# Shaping a minibinder for a Cohnella luojiensis DUF2935 protein

The target was a DUF2935 domain-containing protein from Cohnella luojiensis.

Target sequence: MVVRFIESVIRSGSVISPTLYKEVLNLVKHCLDQSVQFIQFLQYLKQNSEPIKKNPTAIVVLNHIIRESEYFVGIAQTLLYSQR

Starting binder: SSKKDEVKIIKEFKDAFKENAKKSLEAKAEAIKKRAKEESSDDDDDDEEDELEFVEEIVEYANSFYDRLFDDFDEFIDVLED

Backbone model:
Amino acid sequence: MVVRFIESVIRSGSVISPTLYKEVLNLVKHCLDQSVQFIQFLQYLKQNSEPIKKNPTAIVVLNHIIRESEYFVGIAQTLLYSQR
Amino acid sequence: SSKKDEVKIIKEFKDAFKENAKKSLEAKAEAIKKRAKEESSDDDDDDEEDELEFVEEIVEYANSFYDRLFDDFDEFIDVLED
């Protein structure tokens, strides 16, 4: 799912105008910034929430969400950095 | 504080974050679609319709990304409420 979003953006680079592509990259930047904030919140919960820390299943699910979000951030950063 | 109080705060954060993220996405998506249509200025340009179709696909993937993220977080909340 995450990969398809970034793949669609990459595919568009040879099809849509440069001006329009810049706006698409701004959309990617928005999603990146939101994901960074989201990861920070999830890490805070993992470190500070006693109900979460005492629930191994909740920790497993939370770690999965963090890892998926970190994967997106890495791909999005690589794309945006390459397009300076 | 109690588990119920903390879960309530977590839900409130999720709802606020979701609302803000989706509203911002919708605004950017509309701006991108509007620009795609403006570049098409003439009725007979099939290439401009192809650009709009690409943009709409990208927006759909971005929405699916958010939908998956919030569905996963709802699962987390359900686990925590047990």

All structures and binding effects described here were computed, and none was measured in a laboratory.

## Along the binder's two helices

The first variant, I32Y/E51I, was predicted to be severely damaging. Binder I32 had rested on target E23, V24 and L27, while binder E51 had hydrogen-bonded to the backbone of target S17. Isoleucine cannot make that bond, and tyrosine may have crowded its site, but the model found no reliable placement to test either idea.

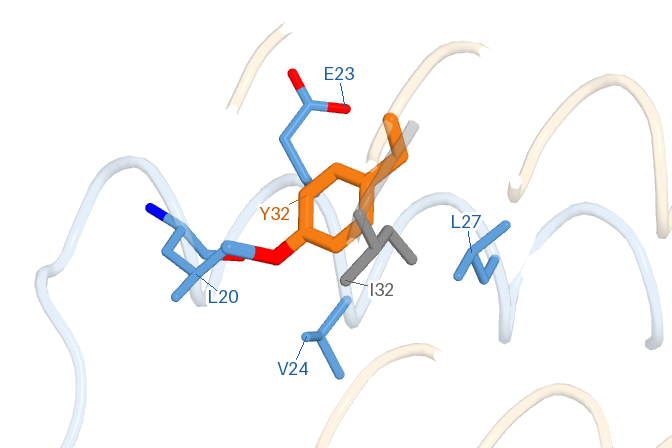
I32Y near target E23, V24 and L27, with the old side chain gray, the new one orange and target residues blue. Here and below, any dashes link polar atoms that lie close in one sampled model; a bond that most other predictions lack is treated as absent in the text.

With L25A/D72L, predicted affinity fell steeply. Shortening binder L25 left it only grazing target L27, and binder Y66 lost its hydrogen bond to target H30. The new leucine at 72 kept target I65 and added H64, so the visible losses lay around L27 and H30.

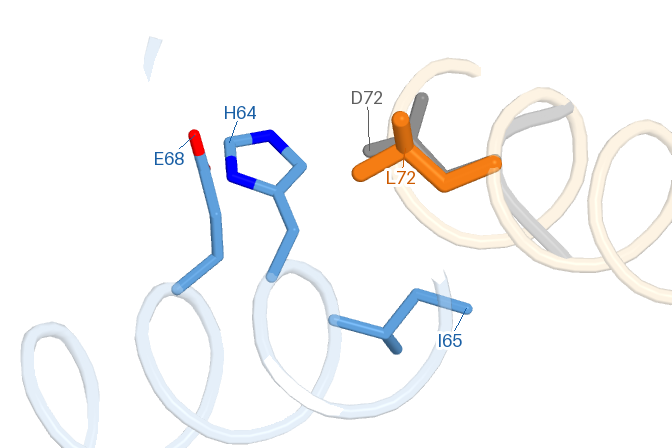
D72L beside target H64, I65 and E68.

N20E/I32K was also expected to hurt badly. Binder N20 had only brushed target Q34, whereas the lysine put a charge where I32 had covered target V24 and L27. Burying that charge would plausibly be costly, though the modelled complex was too uncertain to show it.

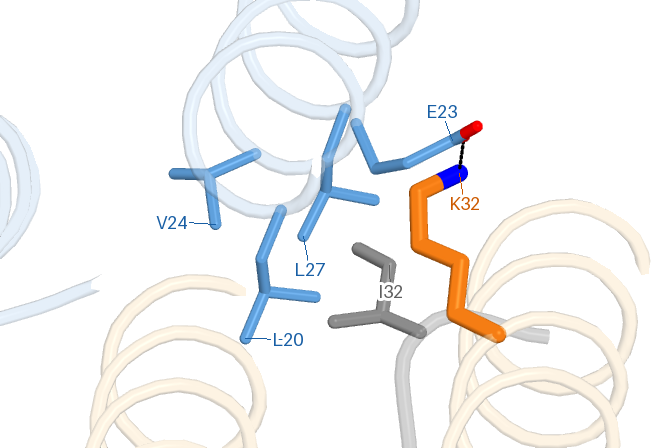
I32K with target L20, E23, V24 and L27.

F17H/S24R/A62V was far less likely to bind, by the model. Histidine kept the contacts of binder F17 with target Q34 and F38, but offered a more polar ring. The arginine hardly engaged the target, and the valine met target C31 instead of F5. Binder R35 and A36 also left target L20, suggesting that the helices had shifted.

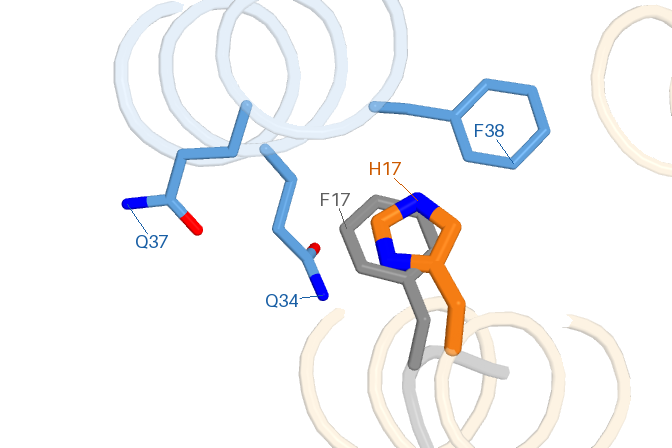
F17H beside target Q34, Q37 and F38.

S24D/F76M was predicted to be tolerated, with no real gain, so the starting design remained the running best. The aspartate hydrogen-bonded to target Q34, although binder E6 lost its bond to target S49. Methionine, flexible and nonpolar, reached the same pocket as binder F76, formed by target I52, A58, V61 and L62.

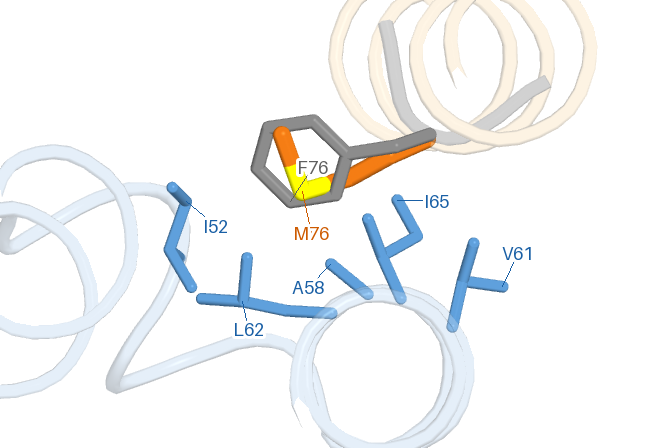
F76M among target I52, A58, V61, L62 and I65.

Predicted affinity dropped sharply for I10R/R35K/F65D. The lysine preserved the contacts of binder R35 with target T19 and L20 and added E23. However, binder position 10 let go of target L45, and position 65 lost target F72. Replacing these hydrophobic side chains with charged ones seemed the likelier problem.

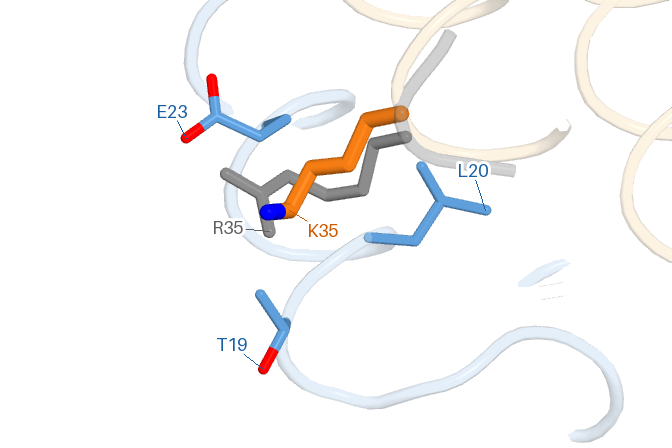
R35K near target T19, L20 and E23.

## The target's N-terminal helix and the flanking patches

I58V/Y61R was predicted to be advantageous and became the running best. Valine at binder position 58 retained target S8, V9 and V24 but gave up F5, which binder F65 now touched. The arginine lay along target R4 and F5, despite sharing R4's charge, and binder E57 took up the contact with target S8 that the tyrosine had made. Better nesting of the helices was a possible explanation, but neither mutation could be credited alone.

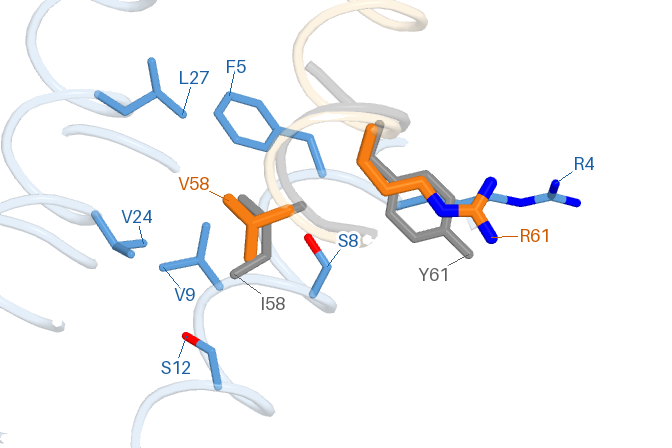
I58V and Y61R with target R4, F5, S8, V9 and V24.

On that background, E6Q/F17D/E51L was expected to hurt severely. Glutamine kept the hydrogen bond from binder position 6 to target S49. The short, charged aspartate nearly lost target Q34 and F38, and the leucine could not bond to the backbone of target S17. Either loss might have mattered.

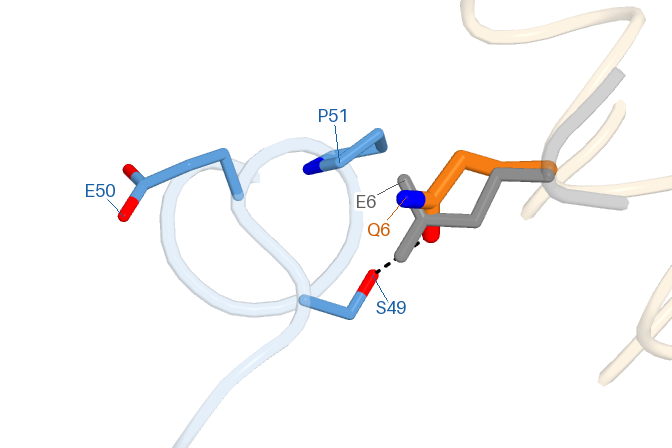
E6Q next to target S49, E50 and P51.

L69I/F73W/L80W left the binder much less likely to bind, by the model. Binder L69 and F73 had lain against target F38, with F73 also on L42, and binder L80 had covered target P51 and I52. The tryptophans may have overfilled this stretch, but no trustworthy complex emerged.

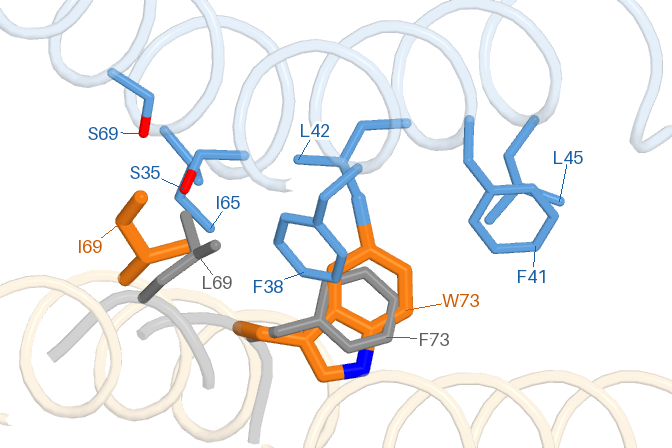
F73W and L69I near target F38, F41, L42 and I65.

I10P/K28I was predicted to be highly damaging. The contacts explained little: the proline still touched target L45, and the isoleucine still touched target L27 and H30, although the backbone of binder A21 lost a hydrogen bond to that histidine. Proline lacks the amide hydrogen that a helix relies on, so it may have destabilized the binder's first helix.

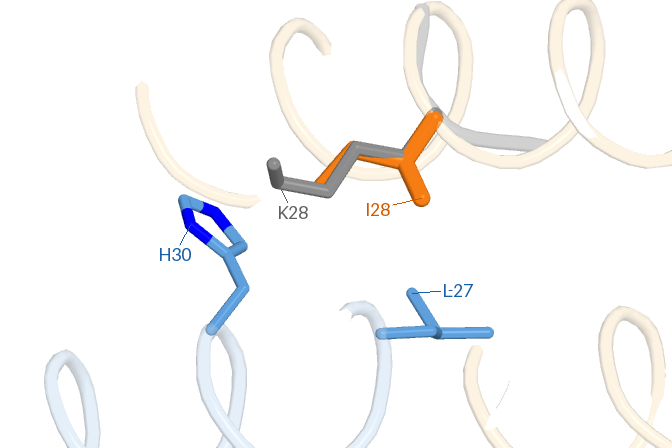
K28I against target L27 and H30.

Predicted affinity fell with N20E/S24N/F73A, though less drastically. Binder positions 20 and 24 made little contact before or after. Alanine at 73 still touched target F38 but could no longer reach L42, probably leaving a hollow where the ring had been.

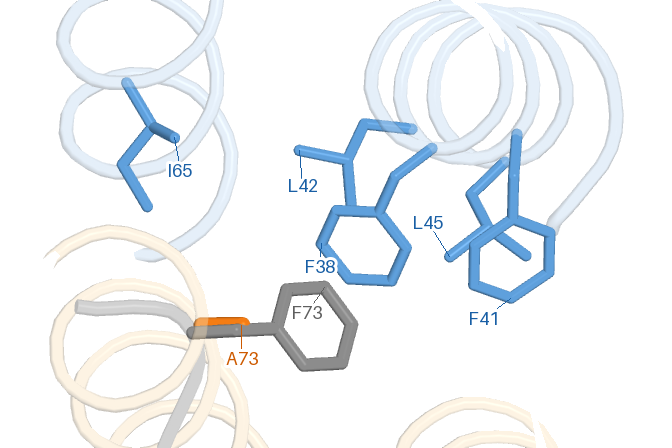
F73A with target F38, F41, L42 and L45.

E6R/F54M/R61Y was expected to hurt. Arginine at binder position 6 lost the hydrogen bond to target S49, and methionine at 54 traded target R11 for I16 while keeping S12 and V15. The restored tyrosine regained target S8, but with other mutations alongside, this did not settle which residue suited position 61.

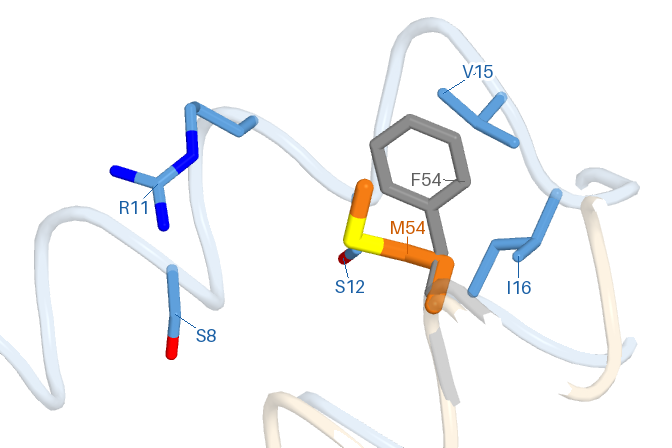
F54M near target R11, S12, V15 and I16.

F54M/V58Q was likewise less likely to bind, by the model. The methionine made the same trade as before. The glutamine hydrogen-bonded to target S8 and the backbone of V9, yet binder I32 lost target V24 and binder K28 lost target L27. A longer, polar side chain may have wedged the surfaces apart, although F54M, common to both setbacks, was also a suspect.

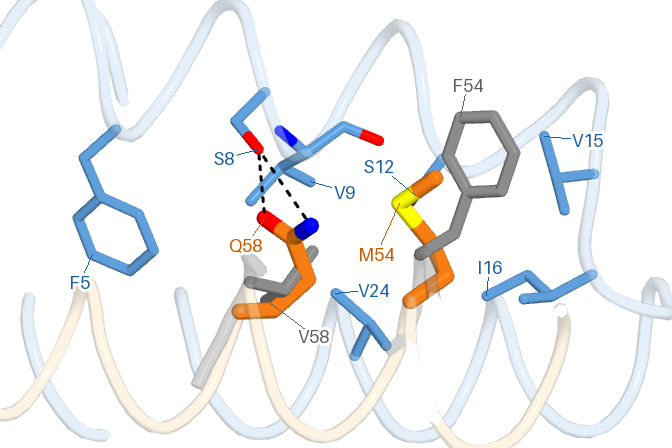
V58Q and F54M among target S8, V9, S12, V15 and V24.

## Around target V61, H30 and S17

K3F/F76Y brought a large fall in predicted affinity. Binder position 3 stayed on target P51, but the tyrosine abandoned the pocket of target I52, A58, V61 and L62 and touched only I65. Since methionine had been accommodated there, the pocket probably objected to the added hydroxyl, either for its polarity or its length.

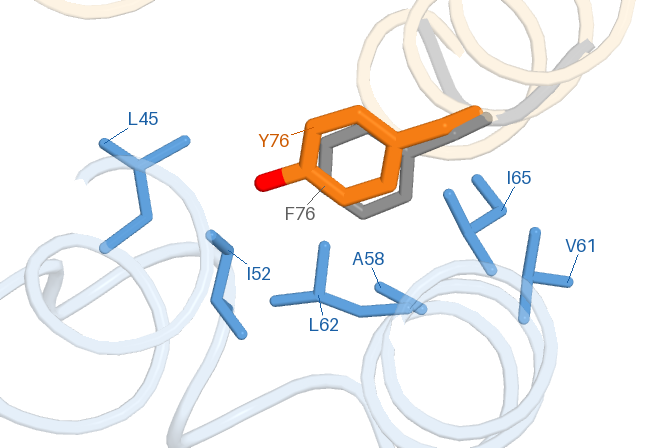
F76Y with target I52, A58, V61, L62 and I65.

A21V/Y66W/D72L was expected to help and was carried forward as the running best. Binder positions 21 and 66 both lost their hydrogen bonds to target H30, but binder S24 now bonded to target H30 and Q34. The valine only skimmed Q34, the tryptophan lay on target C31 and Q34, and the leucine extended a nonpolar surface across target H64 and I65. No mutation was isolated, but D72L had made the same contacts in the damaging L25A/D72L variant, which cast more suspicion on L25A.

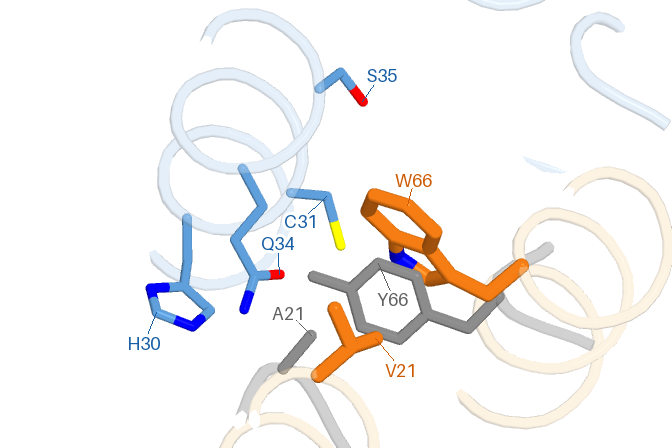
Y66W and A21V beside target H30, C31, Q34 and S35.

V21L/E51N left predicted affinity essentially unchanged and was not kept. The leucine made firmer contact with target Q34, while binder S24 lost its bond to that residue. The asparagine stayed on target I16 and L20 without bonding to the backbone of S17, so that bond appeared dispensable, at least here.

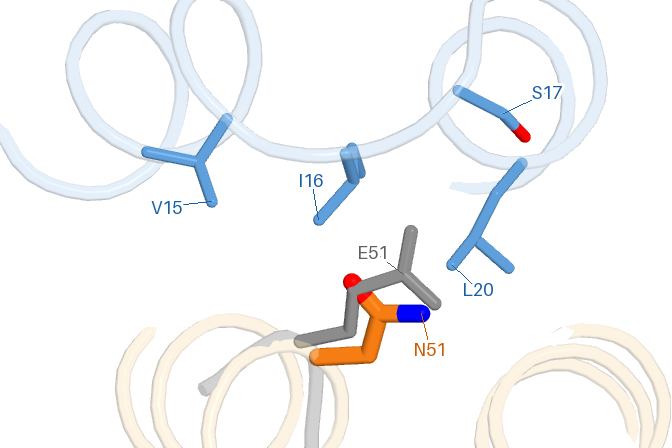
E51N near target I16, S17 and L20.

I9E/F76L was predicted to be tolerated but no better, and the running best stood. Binder position 9 had no persistent target contact in either form. The leucine kept target A58 and V61 and exchanged I52 and L62 for I65, suggesting again that this pocket did not require an aromatic ring.

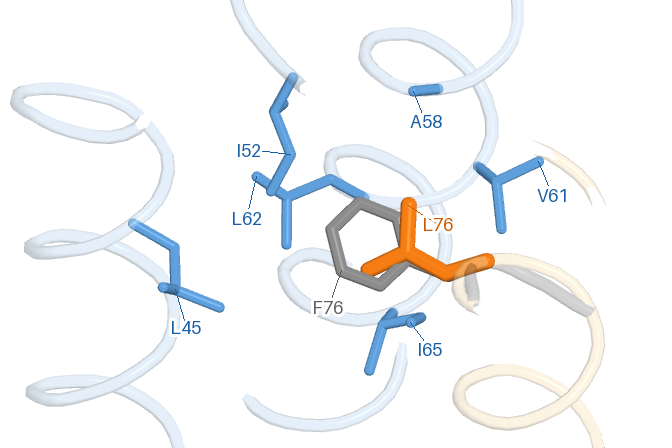
F76L among target I52, A58, V61, L62 and I65.

## What the target wants

The best design overall carried A21V/I58V/Y61R/Y66W/D72L. It had a confidently modelled interface and higher predicted affinity than the start.

Final binder: SSKKDEVKIIKEFKDAFKENVKKSLEAKAEAIKKRAKEESSDDDDDDEEDELEFVEEVVERANSFWDRLFDLFDEFIDVLED

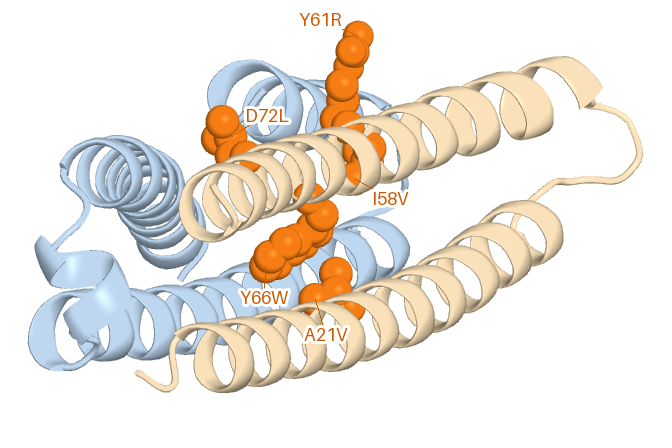
The whole final complex, with the target pale blue, the binder pale orange and side chains that differ from the start as orange spheres.

Because mutations always came in groups, the preferences at single positions are inferences. The predictions favored a long hydrophobic face on the binder. On its first helix, I10 covered target L45, F17 covered target F38, and L25 and I32 covered target L27. On its second, F54 lay on target V15, a compact V58 on target V9 and V24, F65 on target F5 and F72, and F73 on target F38 and L42. Binder position 76 suited a nonpolar phenylalanine, methionine or leucine against target A58 and V61.

The favored combination also included binder W66 on target C31 and Q34, binder L72 on target H64 and I65, and binder R61 along target F5. Polar contacts, such as binder S24 with target H30 and binder E57 with target R11, complemented this face, but hydrogen bonds to target S49 and the S17 backbone could be lost without a net predicted cost.

The predictions argued against charges at binder positions 10, 17, 32 and 65, alanine at 25 or 73, glutamine at 58, tyrosine at 32 or 76, tryptophans together at 73 and 80, and proline within the first helix.